# Antibody mutations against a carboxymuconolactone decarboxylase-like protein

The surface this antibody Fv covers is mostly helical, with nonpolar side chains among charged and polar ones, and it extends onto a loop near the C terminus. It belongs to a carboxymuconolactone decarboxylase-like domain-containing protein.

Target sequence: MKLSSSFESFAKDAPEHQQAFGQLVKTWGDLSALEDKTNHLSYLAVLAATGKTSGIPFHVMLAKKSGASRQEVISAILIGLPAVGNEIINALPIAVEAYDVNESLNS

Starting design: VH: QVQLVQSGAEVKKPGASVKVSCKAFGYTFTNHILDWVRQAPGQGLEWVGWINAKNGVINYAQKFQGRVTMTRDTSISTAYMELSRLRSDDTAVYYCAREDLGFLALDIWGQGTMVTVSS VL: DIQMTQSPSSVSASVGDRVTIACRASESIYNMLNWYQQRPGKAPQLLIYATVNLHSGVPSRFSGSGSGTDFTLTINSLQPEDFATYYCQQMFSTDETFGGGTKLEIK

Backbone model:
Amino acid sequence: MKLSSSFESFAKDAPEHQQAFGQLVKTWGDLSALEDKTNHLSYLAVLAATGKTSGIPFHVMLAKKSGASRQEVISAILIGLPAVGNEIINALPIAVEAYDVNESLNS
Amino acid sequence: QVQLVQSGAEVKKPGASVKVSCKAFGYTFTNHILDWVRQAPGQGLEWVGWINAKNGVINYAQKFQGRVTMTRDTSISTAYMELSRLRSDDTAVYYCAREDLGFLALDIWGQGTMVTVSS
Amino acid sequence: DIQMTQSPSSVSASVGDRVTIACRASESIYNMLNWYQQRPGKAPQLLIYATVNLHSGVPSRFSGSGSGTDFTLTINSLQPEDFATYYCQQMFSTDETFGGGTKLEIK
């Protein structure tokens, strides 16, 4: 999935709004009572449900670096299927591809 | 105010080991990943590996597997990189850098530690 | 490993010029590409993350574009302080490889 020209325009034409948006995302993450892994998996569920698949690889990496398993990522992508319908499955290939390119993490 | 301060320059002989430290100030150490990146004189940046400060999970570049060890001590907000069996082509400036999990980017860099390996 | 190829390896330009620097990935990295600036004798500094987003404090004359395998950093209206080496870095895999760098020399 390509980064859309709207995001390029956002960063170029409204840099102060883009910076405020980035700060909002960071602040919301910092205020969350969820553990990091749960936070990122929940975000993936929202991206899948809304069809915003261009953000999925980024958040798969965040989830993986926070300790999420492949099955946890798959579950997060699919959890909304009963509520949203079959379109959510479109998010699965990009999530699995992103996870599988990233080697398993060890301590 | 947010900064990473690295240990001083090292001169080593081939076959020895070096351990570089990176102390974090001004942020919650355990909320970030610490990356190590090196730069040989006149050369580009080369990624060495990272460590998640919270859980200790590591990932090393394949080139360094078996020679590098990354650790951290959360009680003093300090990360370490140890490189063993040094060779002359390990001569480089070694940087630590904070990776912000919200951005997936190296947003704060240490000042660098010159490691010179010569016979 | 995902290989990152930058071009050109060096470029000379005058103050006020528009300069573009290319970065190519050996396989798709979606939008997960960062740009760094390194002035002589200094540590690198983050310029752009996730292809298009300016890091806090980065002048708006810098912009990023691209997706998949082909990415571009653009400097509009080059300033004397922009004399530096620029590196791209992919964040799609856990092996966070850099491009070879592009040295920007001011005429």
């Amino acid at each position: 999935m390509k980064l859309s020209s709207s995001f390029e325009s956002f960063a170029k034409d409204a840099p102060e709004h883009q910076q405020a948006f980035g700060q909002l995302v960071k602040t919301w993450g910092d205020l969350s009572a969820l553990e990091d892994k749960t936070n990122h998996l929940s975000y993936l569920a929202v991206l899948a449900a809304t069809g915003k698949t261009s953000g999925i690889p980024f958040h798969v990496m965040l989830a993986k670096k926070s300790g999420a398993s492949r099955q946890e990522v798959i579950s997060a992508i699919l959890i909304g299927l009963p509520a949203v319908g079959n379109e959510i499955i479109n998010a699965l290939p990009i999530a699995v591809e992103a996870y599988d390119v990233n080697e398993s993490l060890n301590s | 105010q947010v900064q990473l301060v690295q240990s001083g320059a090292e001169v080593k002989k081939p076959g020895a080991s070096v351990k570089v430290s990176c102390k974090a100030f001004g942020y919650t150490f355990t909320n970030h990943i610490l990356d190590w990146v090196r730069q040989a004189p006149g050369q580009g940046l080369e990624w060495v590996g990272w460590i998640n400060a919270k859980n200790g999970v590591i990932n090393y570049a394949q080139k360094f597997q078996g020679r590098v060890t990354m650790t951290r001590d959360t009680s003093i907000s300090t990360a370490y990189m140890e490189l063993s069996r040094l060779r002359s082509d390990d001569t480089a400036v070694y940087y630590c850098a904070r990776e912000d999990l919200g951005f997936l980017a190296l947003d704060i860099w240490g000042q660098g530690t010159m490691v010179t390996v010569s016979s | 490993d995902i290989q990152m190829t930058q071009s050109p390896s060096s470029v000379s330009a005058s103050v006020g010029d528009r300069v573009t620097i290319a970065c190519r990935a050996s396989e798709s990295i979606y939008n997960m590409l960062n740009w760094y600036q390194q002035r002589p004798g200094k540590a690198p500094q983050l310029l752009i993350y996730a292809t298009v987003n300016l890091h806090s404090g980065v002048p708006s004359r810098f912009s990023g574009s691209g997706s998949g395998t082909d990415f571009t950093l653009t400097i509009n209206s080059l300033q004397p302080e922009d004399f530096a080496t620029y590196y791209c870095q992919q964040m799609f895999s856990t092996d966070e490889t850099f491009g070879g760098g592009t040295k920007l020399e001011i005429k």

Every structure and change in binding described here is predicted, with nothing measured. HC and LC mark the antibody's heavy and light chains, and residues without a chain label are the target's. Numbering is sequential along each chain. Each candidate is made from, and compared with, the best design so far.

## LC Y to F at position 30

What follows from removing this CDR-L1 tyrosine's hydroxyl?

Prediction: Expected affinity is about the same, so the starting design stays. LC Y30 rests against P57 and E97 and hydrogen-bonds to E97. Phenylalanine keeps only the P57 contact, suggesting that the hydrogen bond adds little.

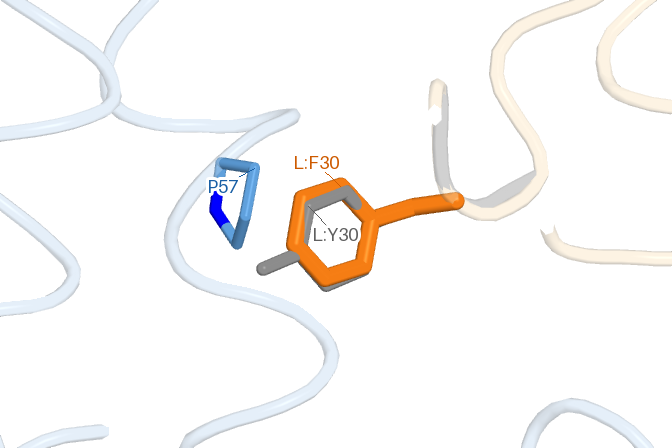
LC Y to F at position 30 near P57, with the old binder overlaid on the new pose, the old side chain gray, the new orange and the target blue. Only one of the repeated predictions is pictured each time, with dashes for its possible hydrogen bonds; some don't hold up in repeat predictions, and the text doesn't count them.

## HC N to S at position 55

Does a shorter polar side chain matter here in CDR-H2?

Prediction: The mutation is expected neither to help nor to hurt, and is not kept. HC N55 only grazes K65, and serine makes no lasting contact, so little seems to be at stake.

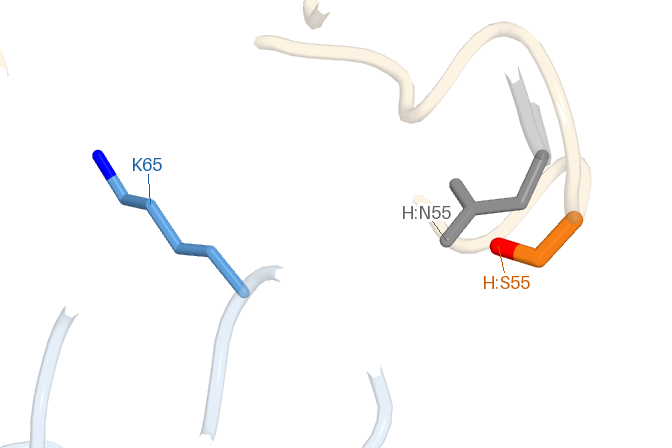
HC N to S at position 55, beside K65.

## HC V to L at position 57

How does a longer nonpolar side chain fare in CDR-H2?

Prediction: This candidate is more likely to bind, by the model, and becomes the best design so far. HC V57 has no consistent contact with the target, whereas leucine lies against K65. Its extra reach probably lets it meet the hydrocarbon part of the lysine, although LC A50 loses contact with F58.

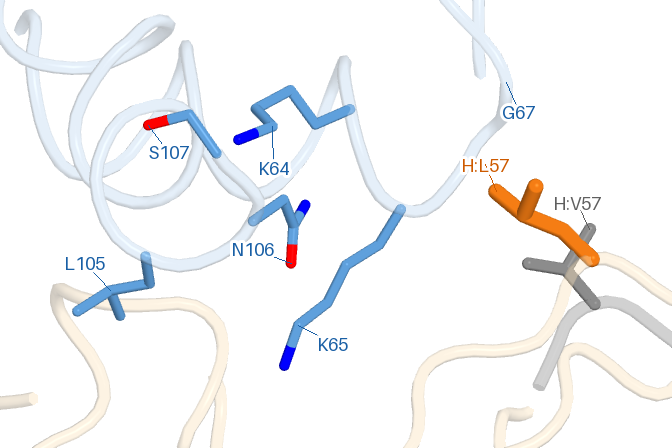
HC V to L at position 57, with K64, K65, G67 and L105 through S107.

## HC L to Y at position 101

What does a ring with a hydroxyl do at this CDR-H3 site?

Prediction: Modelled affinity holds about level, and leucine stays. HC L101 contacts K65, while tyrosine instead meets G29 and H40 and hydrogen-bonds to N39. The exchange appears to be roughly even.

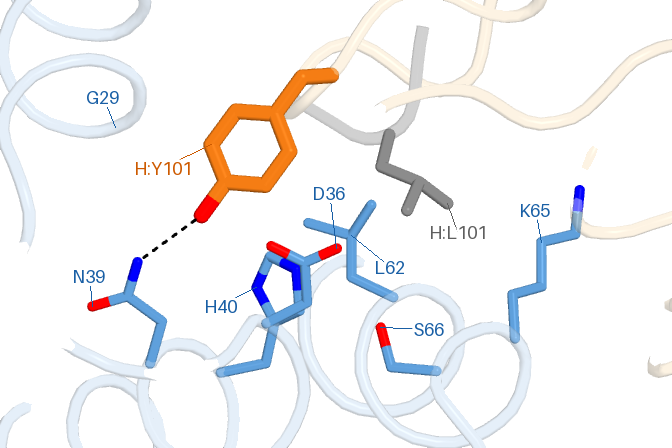
HC L to Y at position 101, with G29, N39, H40 and K65.

## HC E to W at position 99

What happens when a CDR-H3 acid becomes a large aromatic residue?

Prediction: Computed affinity decreases sharply, so glutamate remains. HC E99 forms a salt bridge with K65. Tryptophan cannot pair with that charge and may crowd the site, but the model finds no reliable pose, leaving its contacts unknown.

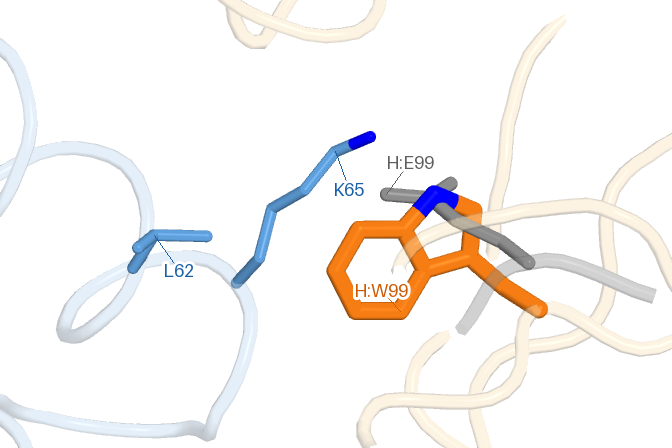
HC E to W at position 99, near L62 and K65.

## HC F to Q at position 103

How does the design respond to an amide replacing this CDR-H3 ring?

Prediction: Binding is about as likely as before, by the model, and phenylalanine is retained. HC F103 leans on K26, while glutamine only brushes F58. In this design, the ring's contact seems to contribute little.

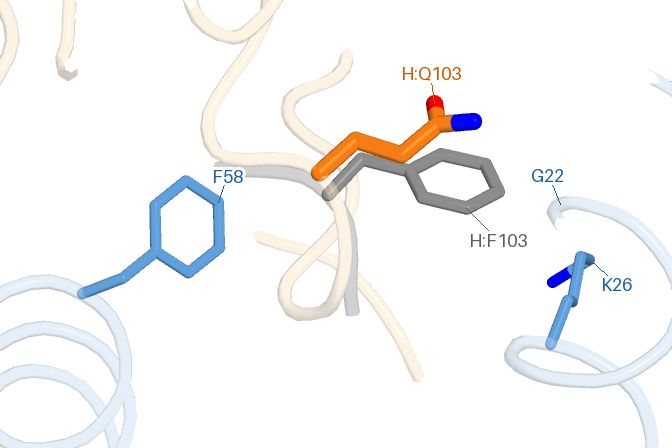
HC F to Q at position 103, with G22, K26 and F58.

## LC V to H at position 52

Does a larger, more polar residue make a difference in CDR-L2?

Prediction: There is little change in predicted affinity, so valine stays. LC V52 contacts F7 and E8, and histidine contacts F7 and A11. This helix near the target's N terminus apparently accommodates either.

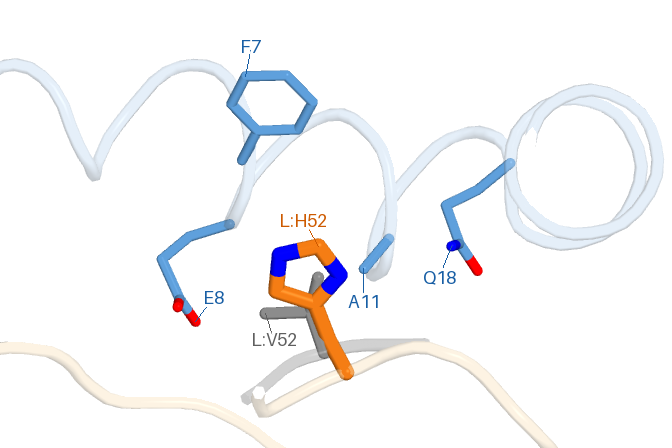
LC V to H at position 52, beside F7, E8 and A11.

## LC F to R at position 92

What comes of exchanging a CDR-L3 ring for a long, positively charged side chain?

Prediction: The mutation is expected to help and is carried forward. LC F92 sits against P57, A98 and V101. Arginine gives up P57, keeps A98 and V101, and hydrogen-bonds to the backbone of E97 and A98.

Carbonyl oxygens near the end of a helix are good partners for arginine, which may explain the gain. Contacts also shift elsewhere: the LC L54 backbone bonds to Q18, HC K54 loses its salt bridge with D36, and HC L57 and HC L101 leave K65.

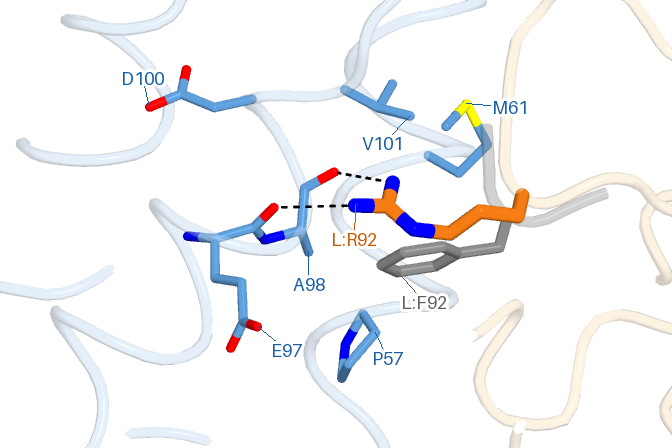
LC F to R at position 92, with P57, E97, A98 and V101.

## HC G to H at position 102

What is the effect of giving this CDR-H3 glycine a side chain?

Prediction: Modelled affinity increases, and histidine joins the best design so far. HC G102 only skims F58 and L62. Histidine settles against G29, and the neighboring HC L101 backbone gains a hydrogen bond to H40. Because G29 has no side chain, it plausibly leaves room on the helix for histidine to fill.

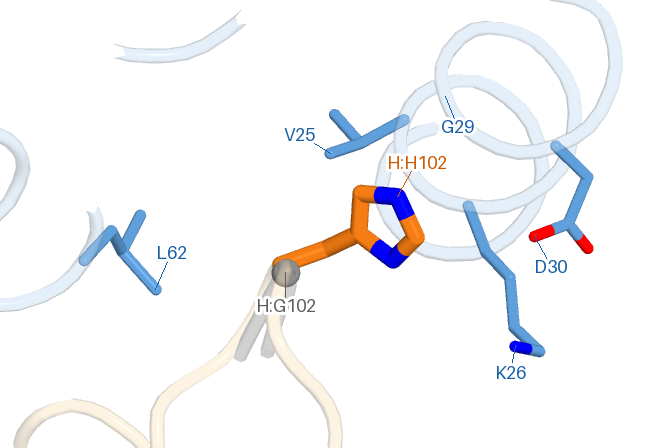
HC G to H at position 102, with V25, K26, G29, D30 and L62.

## LC M to W at position 91

How does added bulk play out at this CDR-L3 position?

Prediction: By the model, this candidate is far less likely to bind, and it is dropped. LC M91 lightly touches M61 and K65. Tryptophan reaches F58, but HC E99 no longer nestles against K65, LC M32 loses M61, and the HC L101 bond to H40 disappears. The rigid ring may displace its neighbors.

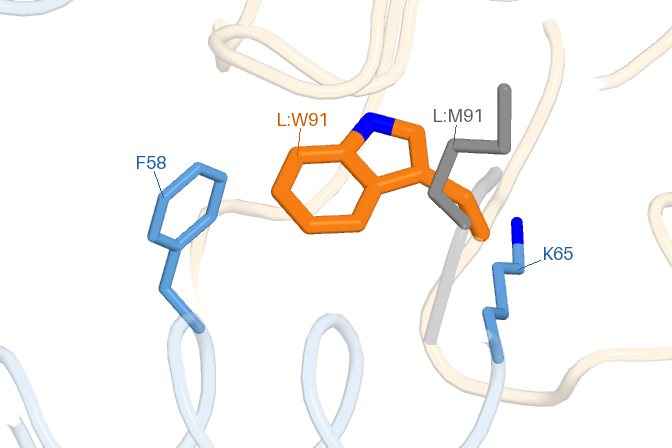
LC M to W at position 91, near F58 and K65.

## LC Y to D at position 49

What if the framework tyrosine just before CDR-L2 becomes a short acid?

Prediction: This is expected to hurt, so tyrosine stays. LC Y49 grazes Q18 and G22, while aspartate has no stable contact. LC L54, LC H55 and LC V58 also lose contacts with Q19, suggesting that tyrosine helps position that stretch of the chain.

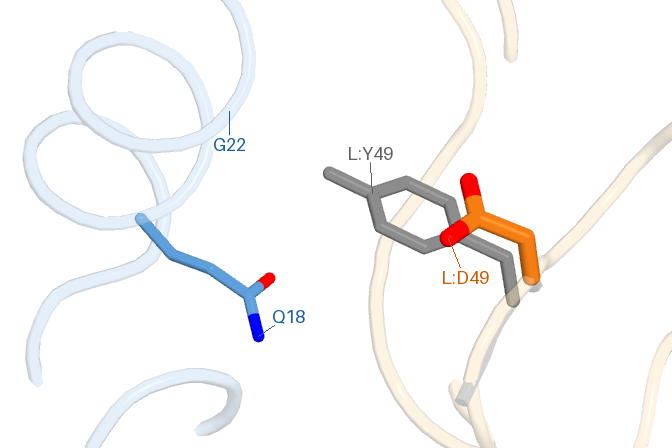
LC Y to D at position 49, with Q18 and G22.

## LC L to V at position 54

Does shortening this CDR-L2 side chain change anything?

Prediction: Computed affinity is essentially unchanged, and leucine is kept. LC L54 lies against Q19 and bonds to Q18 through its backbone, whereas valine scarcely reaches either. Nearby backbone bonds to Q19 vanish too, so losing them may not fully explain the result at LC position 49.

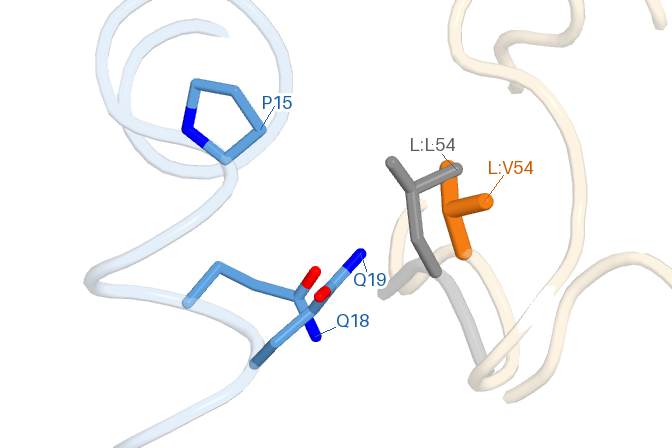
LC L to V at position 54, beside P15, Q18 and Q19.

## LC M to Y at position 32

How does an aromatic ring compare with a flexible methionine in CDR-L1?

Prediction: A large decrease in affinity is predicted, and methionine remains. LC M32 spans P57, F58 and M61. Tyrosine keeps P57 and F58 and hydrogen-bonds to the F58 backbone, but loses M61, while CDR-L2 contacts with Q18 and Q19 rearrange. Methionine probably fits this nonpolar patch in a way the ring cannot.

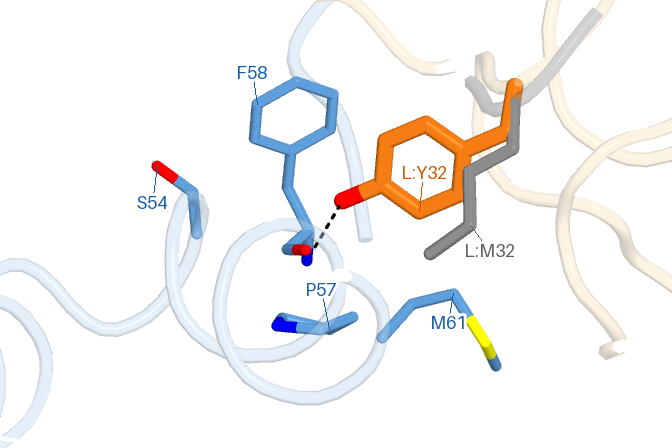
LC M to Y at position 32, with P57, F58 and M61.

## HC F to S at position 103

What happens with a small polar residue at this CDR-H3 site?

Prediction: The model makes binding less likely, so phenylalanine stays. HC F103 now covers G22, V25 and K26, whereas serine only brushes F58, and the salt bridge from HC D100 to K26 is lost. Glutamine is tolerated in an earlier design where the ring covers less, so the difference may reflect either the surroundings or serine's smaller size.

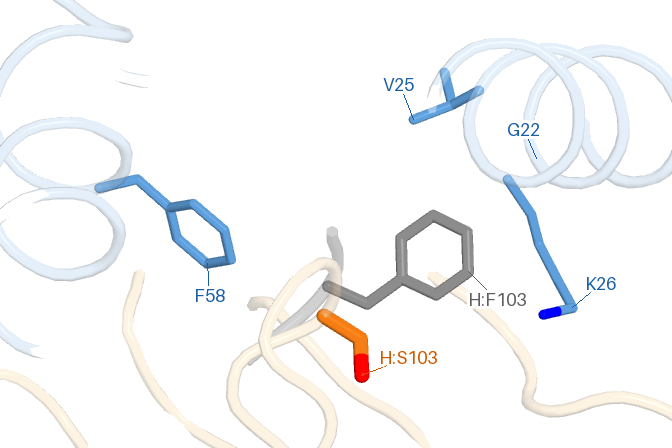
HC F to S at position 103, with G22, V25, K26 and F58.

## HC H to V at position 102

How does a branched nonpolar residue compare with this CDR-H3 histidine?

Prediction: The two are about equal in predicted affinity, and histidine is retained. HC H102 rests on G29, while valine rests on V25, a helical turn away. Having a side chain against this helix may matter more than its exact chemistry.

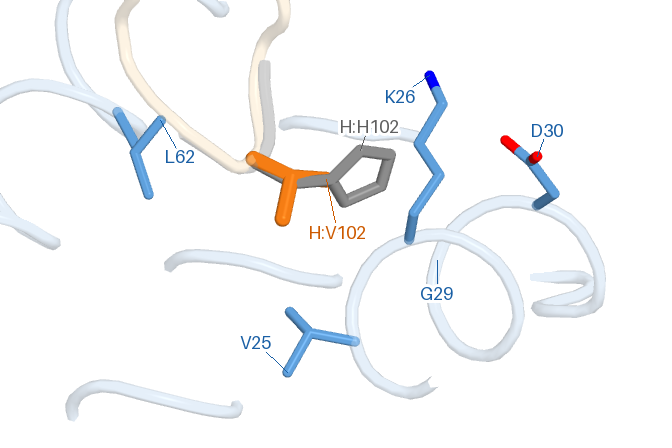
HC H to V at position 102, near V25, K26, G29 and D30.

## LC R to Y at position 92

What does tyrosine do in place of the CDR-L3 arginine?

Prediction: Expected affinity decreases, and arginine keeps its place. Tyrosine contacts P57, A98 and V101, as phenylalanine does, but lacks the bonds from LC R92 to the E97 and A98 backbone. Both rings trail arginine, which supports a role for those bonds.

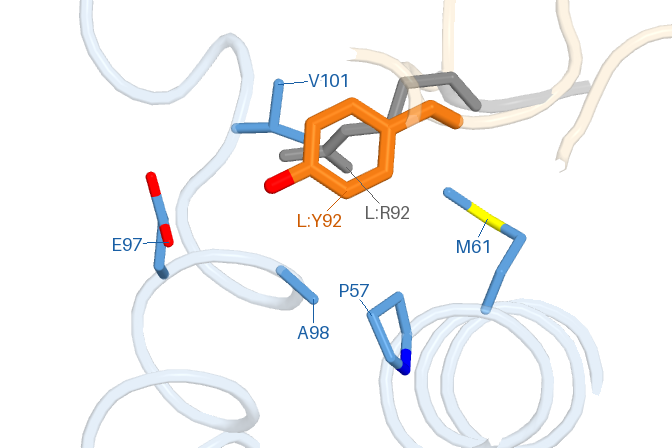
LC R to Y at position 92, with P57, E97, A98 and V101.

## HC L to S at position 104

What results from making this CDR-H3 leucine small and polar?

Prediction: The mutation is expected to hurt greatly and is set aside. HC L104 fits against F58, L62 and K65, while serine retains only F58. It likely leaves this largely nonpolar surface poorly covered.

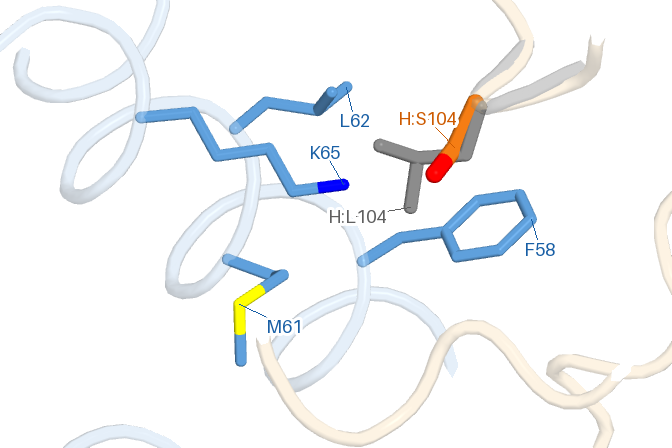
HC L to S at position 104, with F58, M61, L62 and K65.

## LC Y to F at position 49

What if this framework residue keeps its ring without the hydroxyl?

Prediction: The candidate is less likely to bind, by the model, so tyrosine remains. LC Y49 lightly touches Q18 and G22, and phenylalanine only Q18. LC L54 and LC V58 again lose contacts with Q19. Both replacements lack the tyrosine hydroxyl, but the contacts do not show why it would matter.

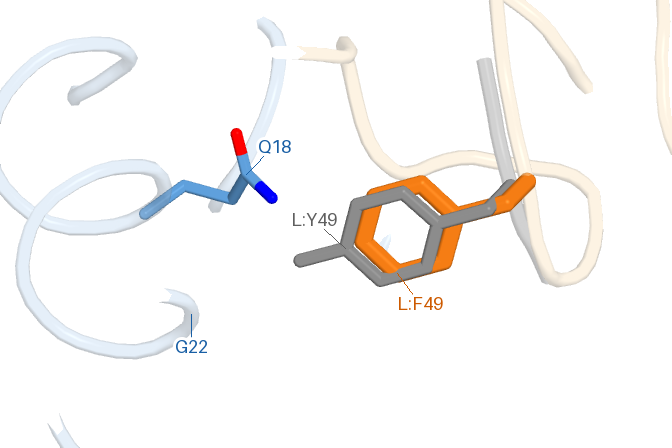
LC Y to F at position 49, beside Q18 and G22.

## The resulting design

The best design overall combines HC V to L at position 57, LC F to R at position 92 and HC G to H at position 102. Its predicted affinity is far higher than the starting design's, and its interface is modelled with confidence.

Final sequence: VH: QVQLVQSGAEVKKPGASVKVSCKAFGYTFTNHILDWVRQAPGQGLEWVGWINAKNGLINYAQKFQGRVTMTRDTSISTAYMELSRLRSDDTAVYYCAREDLHFLALDIWGQGTMVTVSS VL: DIQMTQSPSSVSASVGDRVTIACRASESIYNMLNWYQQRPGKAPQLLIYATVNLHSGVPSRFSGSGSGTDFTLTINSLQPEDFATYYCQQMRSTDETFGGGTKLEIK

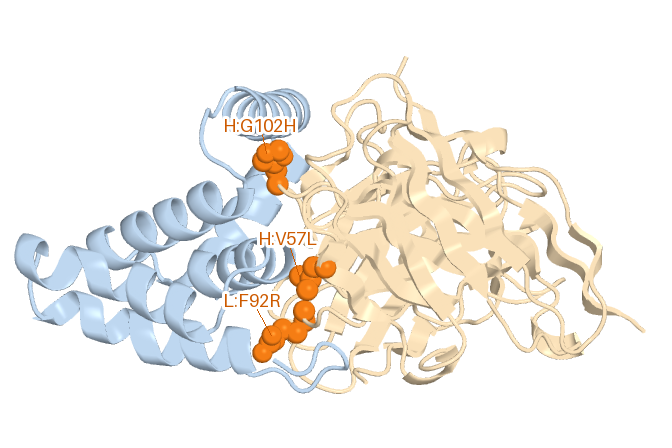
The whole final complex, with the target pale blue, the binder pale orange and side chains that differ from the start as orange spheres.

## What this target wants from a binder

The predictions favor surrounding K65 with the acids HC E99 and LC E96 and the nonpolar HC I33 and HC W50. On the adjoining patch of P57, F58, M61 and L62, they favor nonaromatic, hydrophobic side chains, as in LC M32 and HC L104.

They also favor arginine at LC position 92 to bond with the target's backbone, histidine or valine at HC position 102, and phenylalanine over serine at HC position 103. Tyrosine is preferred at LC position 49. Leucine at HC position 57 is expected to help when introduced, although its K65 contact does not persist in the final complex.

The predictions weigh most heavily against tryptophan at HC position 99 or LC position 91, tyrosine at LC position 32, and serine at HC position 104. Around K65 and the nonpolar patch, they favor keeping the charge pairing and close fit while avoiding extra bulk.